# Designing a minibinder for a GIY-YIG domain-containing protein

The target is a GIY-YIG domain-containing protein from Bacteria candidate phyla.

Target sequence: MFYYVYVLQSEYAKELYIGYTADLPKRVKEHNQGVSISTKRYMPWKLIHYESFLNEADAMRRERYLKTNQGCRLLQRMLKEYLYVKGRNASRTFTTRGPGKLYET

Starting binder sequence: GESREERERREAAAKEAEAAARRVVDLIKKLKARGMSGSELYDIVSEALIKLHKYGEKNRLTDDQMDRVVDIMVKAYRIVFN

In silico complex, binder last:
Amino acid sequence: MFYYVYVLQSEYAKELYIGYTADLPKRVKEHNQGVSISTKRYMPWKLIHYESFLNEADAMRRERYLKTNQGCRLLQRMLKEYLYVKGRNASRTFTTRGPGKLYET
Amino acid sequence: GESREERERREAAAKEAEAAARRVVDLIKKLKARGMSGSELYDIVSEALIKLHKYGEKNRLTDDQMDRVVDIMVKAYRIVFN
């Protein structure tokens, strides 16, 4: 019985989205079905990172942290090789600070 | 600003993008009926949407114009996942 904190990257715009869920496959499909206006504009989304927690409160605290500027910088370090290649090859400049930008929901 | 001719070209490009999105929906229906896997269908829709985003940037589609294109493409994703 796990809760997941997950990070999606827009395959088009290089934006990141951070959330938590108990059903990761279902939630990723929902984002790519346009269920939220905030995520619909940057479809399609790719799951690039997730972390699992037995306790929901631990997952929620982690999600909140990763949405901060400090958490964004941590993600950039953790996913350095992946984000460096994707960031350097991006065809769009709309992500002005690179791939660690946070979104709510 | 934008001239009348530029606006008319942009509006025509928006209509072309919408039409292309509708053709993707029709294609996905046919491919799914033929038994193509959800993974393959997802990749096709995703590549098409990325191309439509790039087309929208090239033709300076407004956010509203591009939102309409994405709304059509959402239908394709829903077919993939159902």
């Amino acid at each position: 019985m796990f809760y997941y904190v997950y990070v999606l990257q827009s395959e088009y715009a290089k934006e990141l989205y951070i959330g938590y869920t108990a059903d990761l496959p279902k939630r990723v499909k929902e984002h790519n079905q346009g269920v939220s206006i905030s995520t619909k504009r940057y479809m399609p989304w790719k799951l690039i990172h997730y972390e699992s927690f037995l306790n929901e409160a631990d997952a929620m605290r982690r999600e909140r942290y990763l949405k901060t500027n400090q958490g964004c910088r941590l993600l950039q370090r953790m996913l350095k090789e992946y984000l460096y290649v994707k960031g350097r090859n991006a065809s769009r400049t709309f992500t002005t600070r690179g791939p660690g930008k946070l979104y709510e929901t | 600003g934008e001239s009348r001719e530029e606006r008319e070209r942009r509006e025509a490009a928006a209509k072309e993008a919408e039409a292309a999105a509708r053709r993707v929906v029709d294609l996905i229906k046919k491919l799914k009926a033929r038994g193509m896997s959800g993974s393959e269908l997802y990749d096709i829709v995703s590549e098409a949407l990325i191309k439509l985003h790039k087309y929208g940037e090239k033709n300076r589609l407004t956010d509203d114009q591009m939102d309409r294109v994405v709304d059509i493409m959402v239908k394709a994703y829903r077919i993939v996942f159902n």

All structures and binding outcomes here are computed predictions, not assay measurements.

## Step 1

Would dropping the binder mutations E57M/D67E/Y77L/F81L from the panel mean missing a better design?

Prediction: No, modelled binding declines sharply, and the starting design remains the template, the best so far.

In the template, E57 hydrogen-bonds to target Y12, D67 pairs with target R41, Y77 rests on target M43, and F81 lies against target K29, N32 and Q33. The variant cannot be placed reliably. Losing the hydrogen bond and the broad aromatic rings may both contribute.

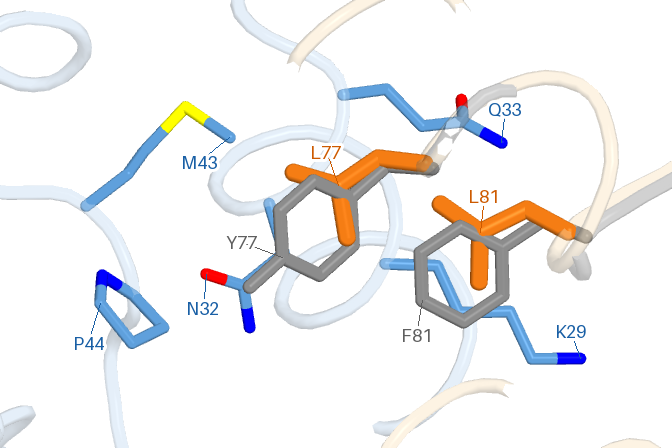
F81L and Y77L are overlaid on the template's pose near target K29, N32, Q33 and M43, with old side chains gray, new ones orange and target residues blue. Throughout, dashed lines are the polar contacts of just the one model drawn; some don't hold up in repeat predictions, and the text doesn't count them.

## Step 2

Will Y42F/D71Y/V74A/R78K let the binder engage the target more strongly?

Prediction: No, weaker binding is expected, and the template stays.

Binder Y42 hydrogen-bonds to target N32 and the W45 backbone, and phenylalanine lacks the hydroxyl for this. D71Y removes the charge that pairs with target K40, while V74A and R78K alter side chains touching target Q33. With no dependable pose, each is only a possible cause.

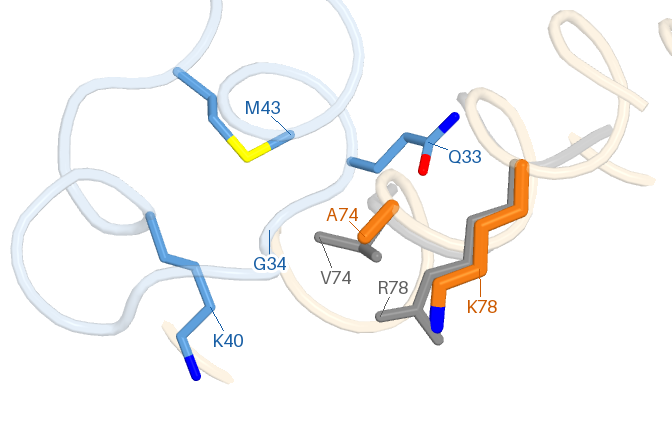
V74A and R78K are shown with target Q33, G34, K40 and M43.

## Step 3

What's the effect of H53V/D67Y/V74L/F81N on binding?

Prediction: Negative, by a large computed margin. The template is unchanged.

Valine cannot reproduce the hydrogen bond from binder H53 to the target M43 backbone, nor can tyrosine replace the salt bridge from binder D67 to target R41. The other mutations reshape side chains beside target Q33. The variant's position is uncertain, and these effects cannot be separated.

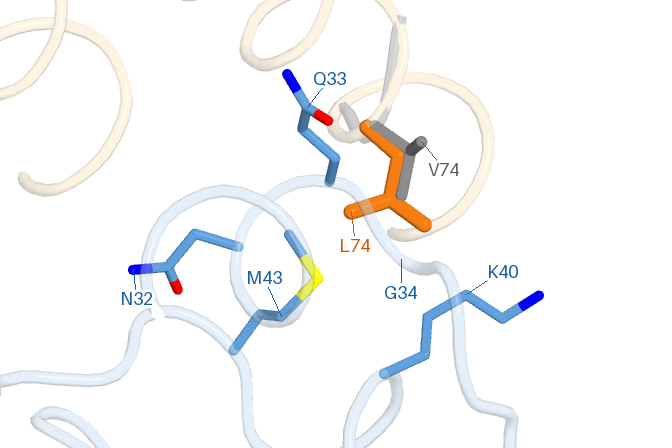
V74L is overlaid on the template's pose beside target Q33, G34, K40 and M43.

## Step 4

If I leave out Y77H/F81Y, do I miss a better binder?

Prediction: No, leave it out; predicted binding declines.

Binder Y77 touches target M43, and binder F81 covers target K29, N32 and Q33. Both replacements keep a ring, yet no reliable pose emerges. Aromatic character alone seems insufficient, with size or polarity mattering at one or both positions.

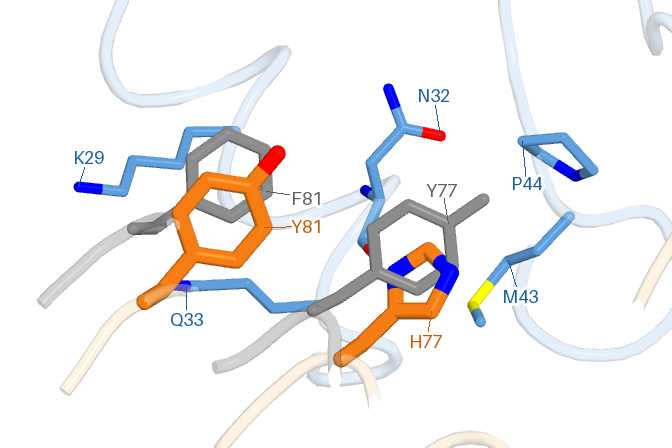
Y77H and F81Y appear with target K29, N32, Q33, M43 and P44.

## Step 5

Will H53W/E57T/Y77Q/F81S give the binder a stronger hold?

Prediction: No, the modelled hold is far weaker, so the template stands.

Binder H53 and E57 both meet target Y12. Tryptophan may crowd that spot, and threonine may be too short to reach it. Binder Y77 and F81 also become smaller and more polar, probably sacrificing packing, though no trustworthy pose is available to confirm this.

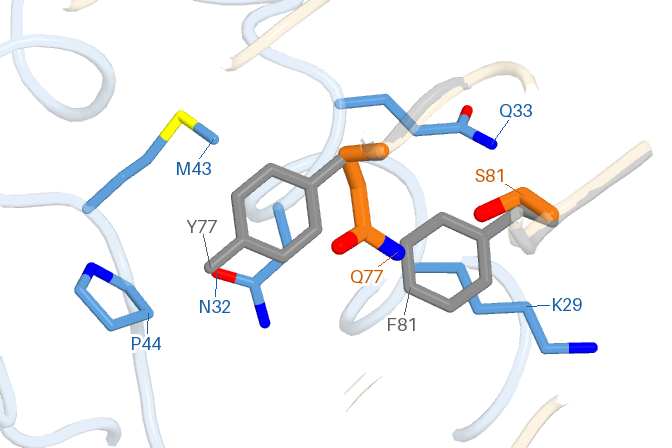
Y77Q and F81S are superimposed on the template's pose near target K29, N32, Q33 and M43.

## Step 6

How does V45W/I50V/H53K/V74R affect binding?

Prediction: Positively. Computed binding improves, and this becomes the template.

Binder V45 has no steady contact, whereas the larger W45 reaches target N32, M43 and P44. Binder V50 keeps target P44 and adds E11 and Y12. Like the histidine, binder K53 touches target Y12 and bonds to the M43 backbone, but it also bonds to the target backbone at K40 and R41, a role suited to its flexible, amine-tipped chain. Binder R74 bonds to the target Q33 backbone, although its positive charge sits near target K40.

The pose shifts: binder D67 switches from target R41 to K40, and binder V70 gains target M43 as binder Y77 leaves it. Added packing and backbone bonds plausibly explain the gain, but no mutation is isolated.

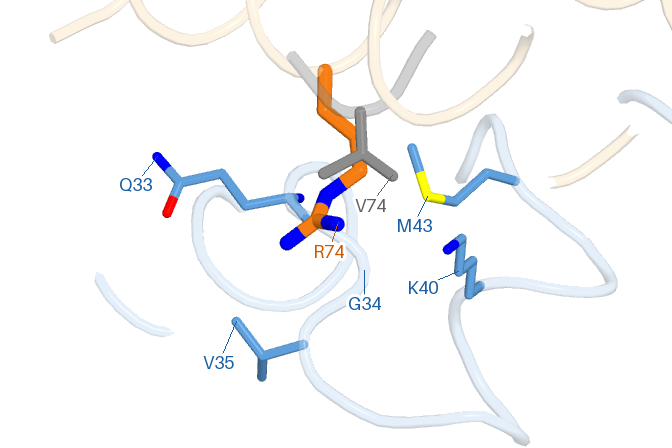
V74R is shown among target Q33, G34, V35, K40 and M43.

## Step 7

Would skipping R23K/R78N mean passing over a better binder?

Prediction: No, it is expected to bind about the same, and the template stays.

Binder position 23, in the first helix, makes no steady target contact with either side chain. At binder position 78, arginine's packing against target Q33 gives way to a hydrogen bond from asparagine, apparently an even trade.

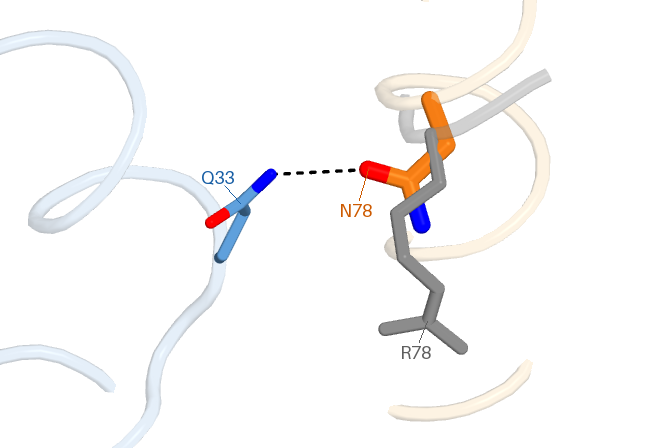
R78N is shown beside target Q33.

## Step 8

Will R4P/K58A/V80A let the binder engage more strongly?

Prediction: Yes, more strongly in the model, and all three mutations enter the template.

These positions lie in the binder's first, second and third helices, and none steadily touches the target before or after. Elsewhere, binder Y42 gains contact with target K46, and binder V50 loses target Y12. The contacts do not explain the improvement.

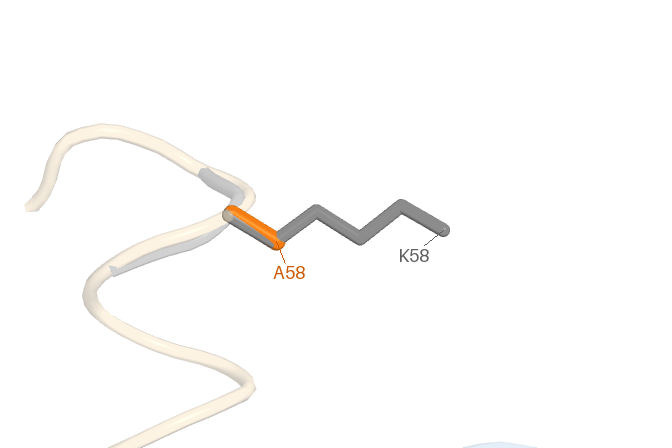
K58A is shown with the old binder laid onto the new pose and no target residue near enough to draw.

## Step 9

What's the effect of E57D/R74I on binding?

Prediction: Positive. Modelled binding improves, and the pair is carried forward.

Binder D57, though shorter, keeps the hydrogen bond and packing with target Y12. Binder I74 gives up arginine's backbone bond but still lies against target Q33 and M43, without placing a positive charge beside target K40. Binder R78 and N82 also gain hydrogen bonds to target Q33. Relief of repulsion is a reasonable explanation, though E57D may contribute too.

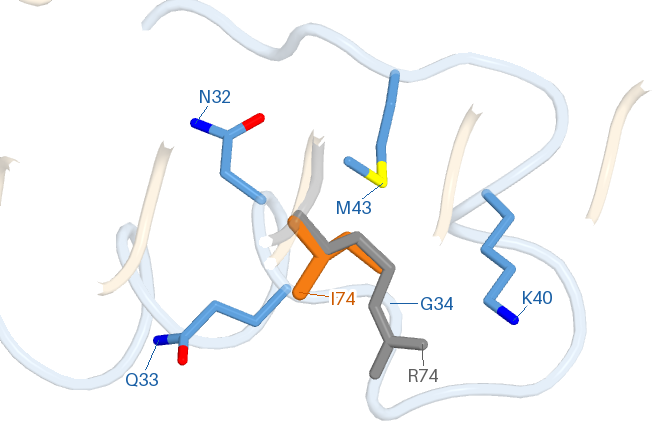
R74I appears with target N32, Q33, G34, K40 and M43.

## Step 10

Would dropping S46D/L49Y/Y77I/N82V cost me a better binder?

Prediction: No, drop it; predicted binding falls steeply.

Binder S46 sits against target P44, and binder L49 against target M43 and P44. A charge and a bulky ring may fit this nonpolar patch poorly. Binder Y77, by now resting on target K29, N32 and Q33, loses its ring, and valine cannot make binder N82's side-chain hydrogen bonds. The variant has no convincing pose to test these ideas against.

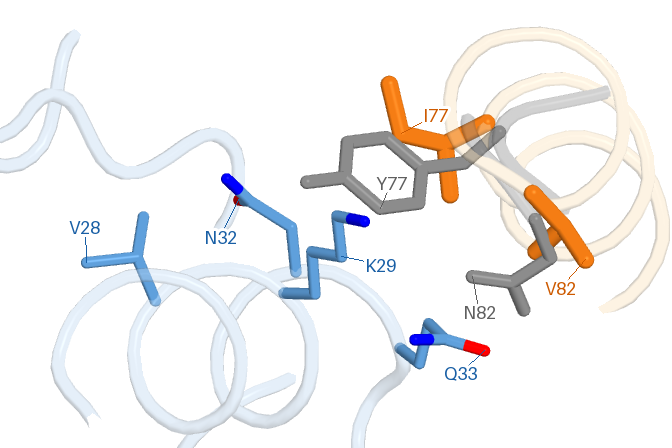
Y77I and N82V are overlaid on the template's pose near target V28, K29, N32 and Q33.

## Step 11

Will S46R/L49M/Y77W strengthen the binder's grip?

Prediction: No, a much weaker grip is expected, and the template is kept.

A long, charged arginine replaces the small binder S46 beside target P44, methionine replaces the leucine on target M43 and P44, and a larger ring faces target K29, N32 and Q33. Crowding is plausible, but the variant's placement is unresolved.

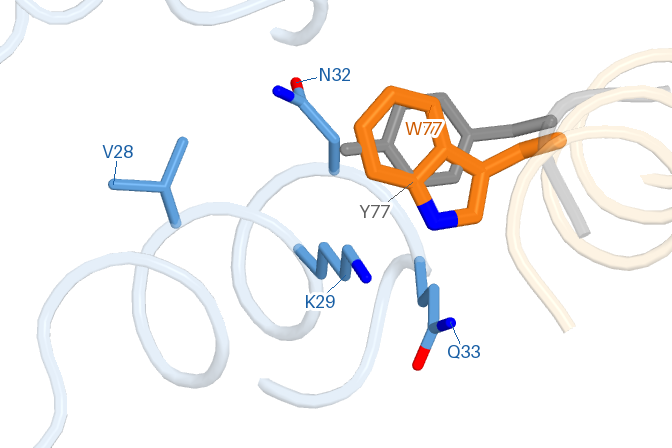
Y77W is shown with target V28, K29, N32 and Q33.

## Step 12

What does Y42W/D71E/F81G do for binding?

Prediction: Negative. Computed binding weakens, so the template stays.

Binder Y42 hydrogen-bonds to target E11 and the target W45 backbone, while W42 merely leans on target K46. Binder F81 bonds through its backbone to target K29, which G81 only grazes. Binder E71 preserves the salt bridge to target K40, but binder V70 loses that residue, and binder R78 and N82 lose their bonds to target Q33. The thinner hydrogen-bond network probably contributes.

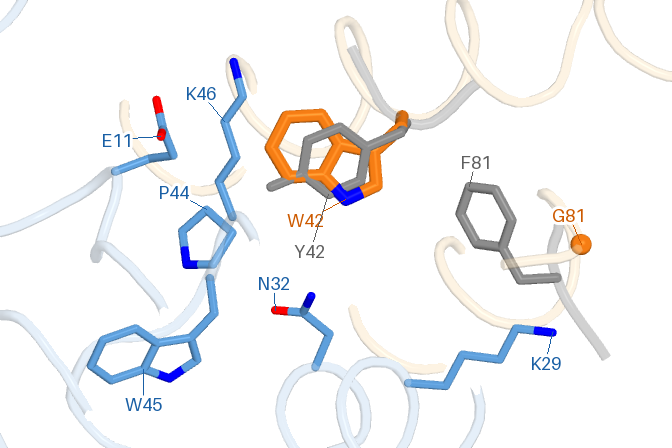
Y42W and F81G appear with target E11, K29, N32, P44, W45 and K46.

## Step 13

If G1S/W45V/V50I/I74R leaves the panel, does a better binder go with it?

Prediction: No, let it go; modelled binding is far worse.

Binder G1 has no steady contact. The other mutations undo earlier changes, removing the tryptophan on target N32, M43 and P44, enlarging the valine by target E11 and Y12, and returning a positive charge near target K40. No reliable pose results. Since binder R74 is tolerated in step 6, losing binder W45 or V50 is the likelier cause.

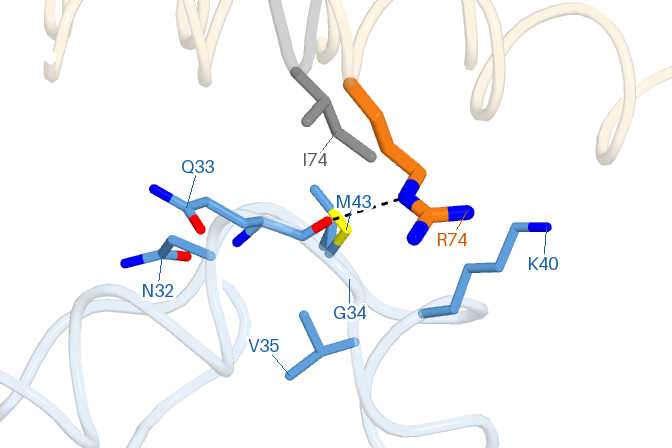
I74R is shown among target Q33, G34, K40 and M43.

## Step 14

Will D71W/Y77T make the binder engage more tightly?

Prediction: No, far less tightly in the model, and the template stands.

Binder D71 forms a salt bridge with target K40, whereas W71 finds no steady partner. Binder T77 only brushes target N32 and Q33, where tyrosine covers both and K29. Binder Y42 also loses packing on target E11, and the bonds from binder R78 and N82 to target Q33 disappear. Lost charge pairing and lost ring surface may both matter.

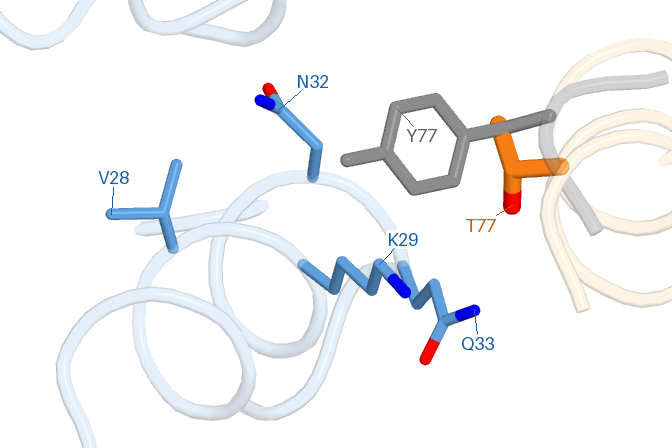
Y77T is shown beside target V28, K29, N32 and Q33.

## Step 15

What's the effect of D67E/N82R on binding?

Prediction: Neutral. Expected binding is about the same, and the template is retained.

Binder E67 keeps aspartate's salt bridge to target K40, suggesting that charge matters more than length here. Binder R82 has no steady contact, and the hydrogen bonds from binder positions 78 and 82 to target Q33 vanish. Those bonds therefore seem dispensable, and unlikely to explain steps 12 and 14 alone.

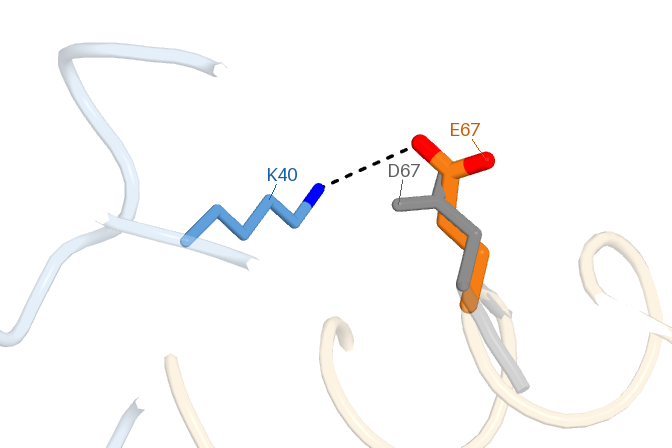
D67E appears next to target K40.

## Step 16

Would omitting D57M/V70Y/I74V/N82L mean missing a better binder?

Prediction: No, omit it; computed binding drops sharply.

Binder M57 hardly reaches target Y12, losing aspartate's hydrogen bond. Binder Y70 keeps target K40 and binder V74 keeps target Q33, but both lose target M43, as does binder W45. Binder L82 trades a bond to target Q33 for contact with K29. Loosening around target M43 and Y12 is the likely cost.

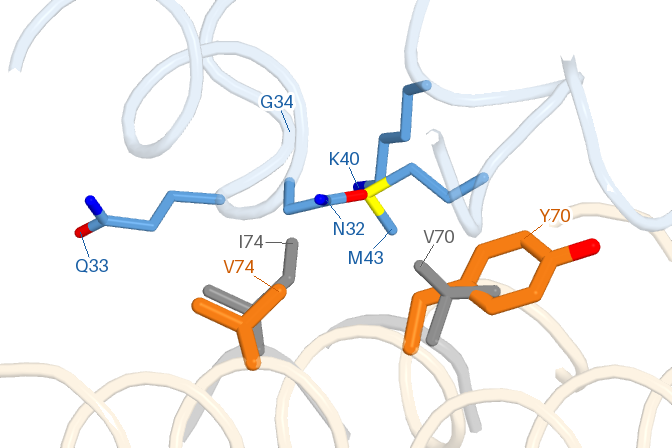
I74V and V70Y are shown with target Q33, G34, K40 and M43.

## Which design comes out best?

The template from step 9 does, with far better predicted binding than the start and a confidently modelled interface. It carries R4P/V45W/I50V/H53K/E57D/K58A/V74I/V80A.

Final binder sequence: GESPEERERREAAAKEAEAAARRVVDLIKKLKARGMSGSELYDIWSEALVKLKKYGDANRLTDDQMDRVVDIMIKAYRIAFN

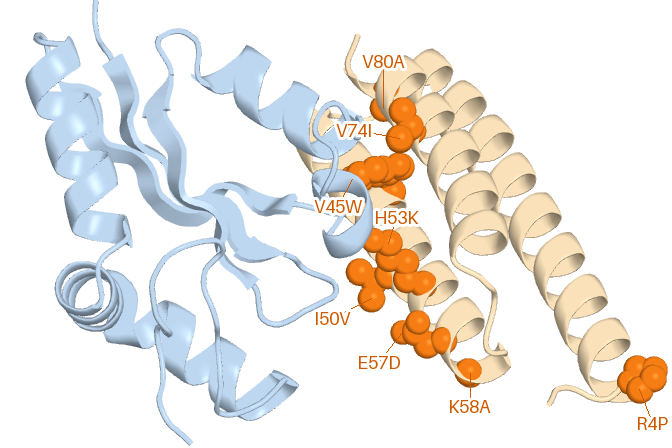
The final complex shows the target in pale blue and the binder in pale orange, with side chains that differ from the start as orange spheres.

## What does this target want from a binder?

The predictions favor nonpolar cover over target M43 and P44, supplied by binder W45, L49, V50, V70 and I74 on the second and third helices, with a small S46 alongside. Around that patch, they favor hydrogen bonding: binder Y42 to target E11 and the W45 backbone, binder K53 to the target backbone at K40, R41 and M43, and an acid at binder 57 to target Y12. Acids at binder 67 and 71 complement target K40, while binder Y77 and F81 hold the edge near target K29. Binder 78 and 82 appear more forgiving.

The predictions disfavor uncovering target M43, placing a charge at binder 46, removing the acids, or replacing binder Y42, Y77 or F81. A positive charge at binder 74 is tolerated but seems less suitable than isoleucine. Because every step combines mutations, these preferences for individual positions remain inferences.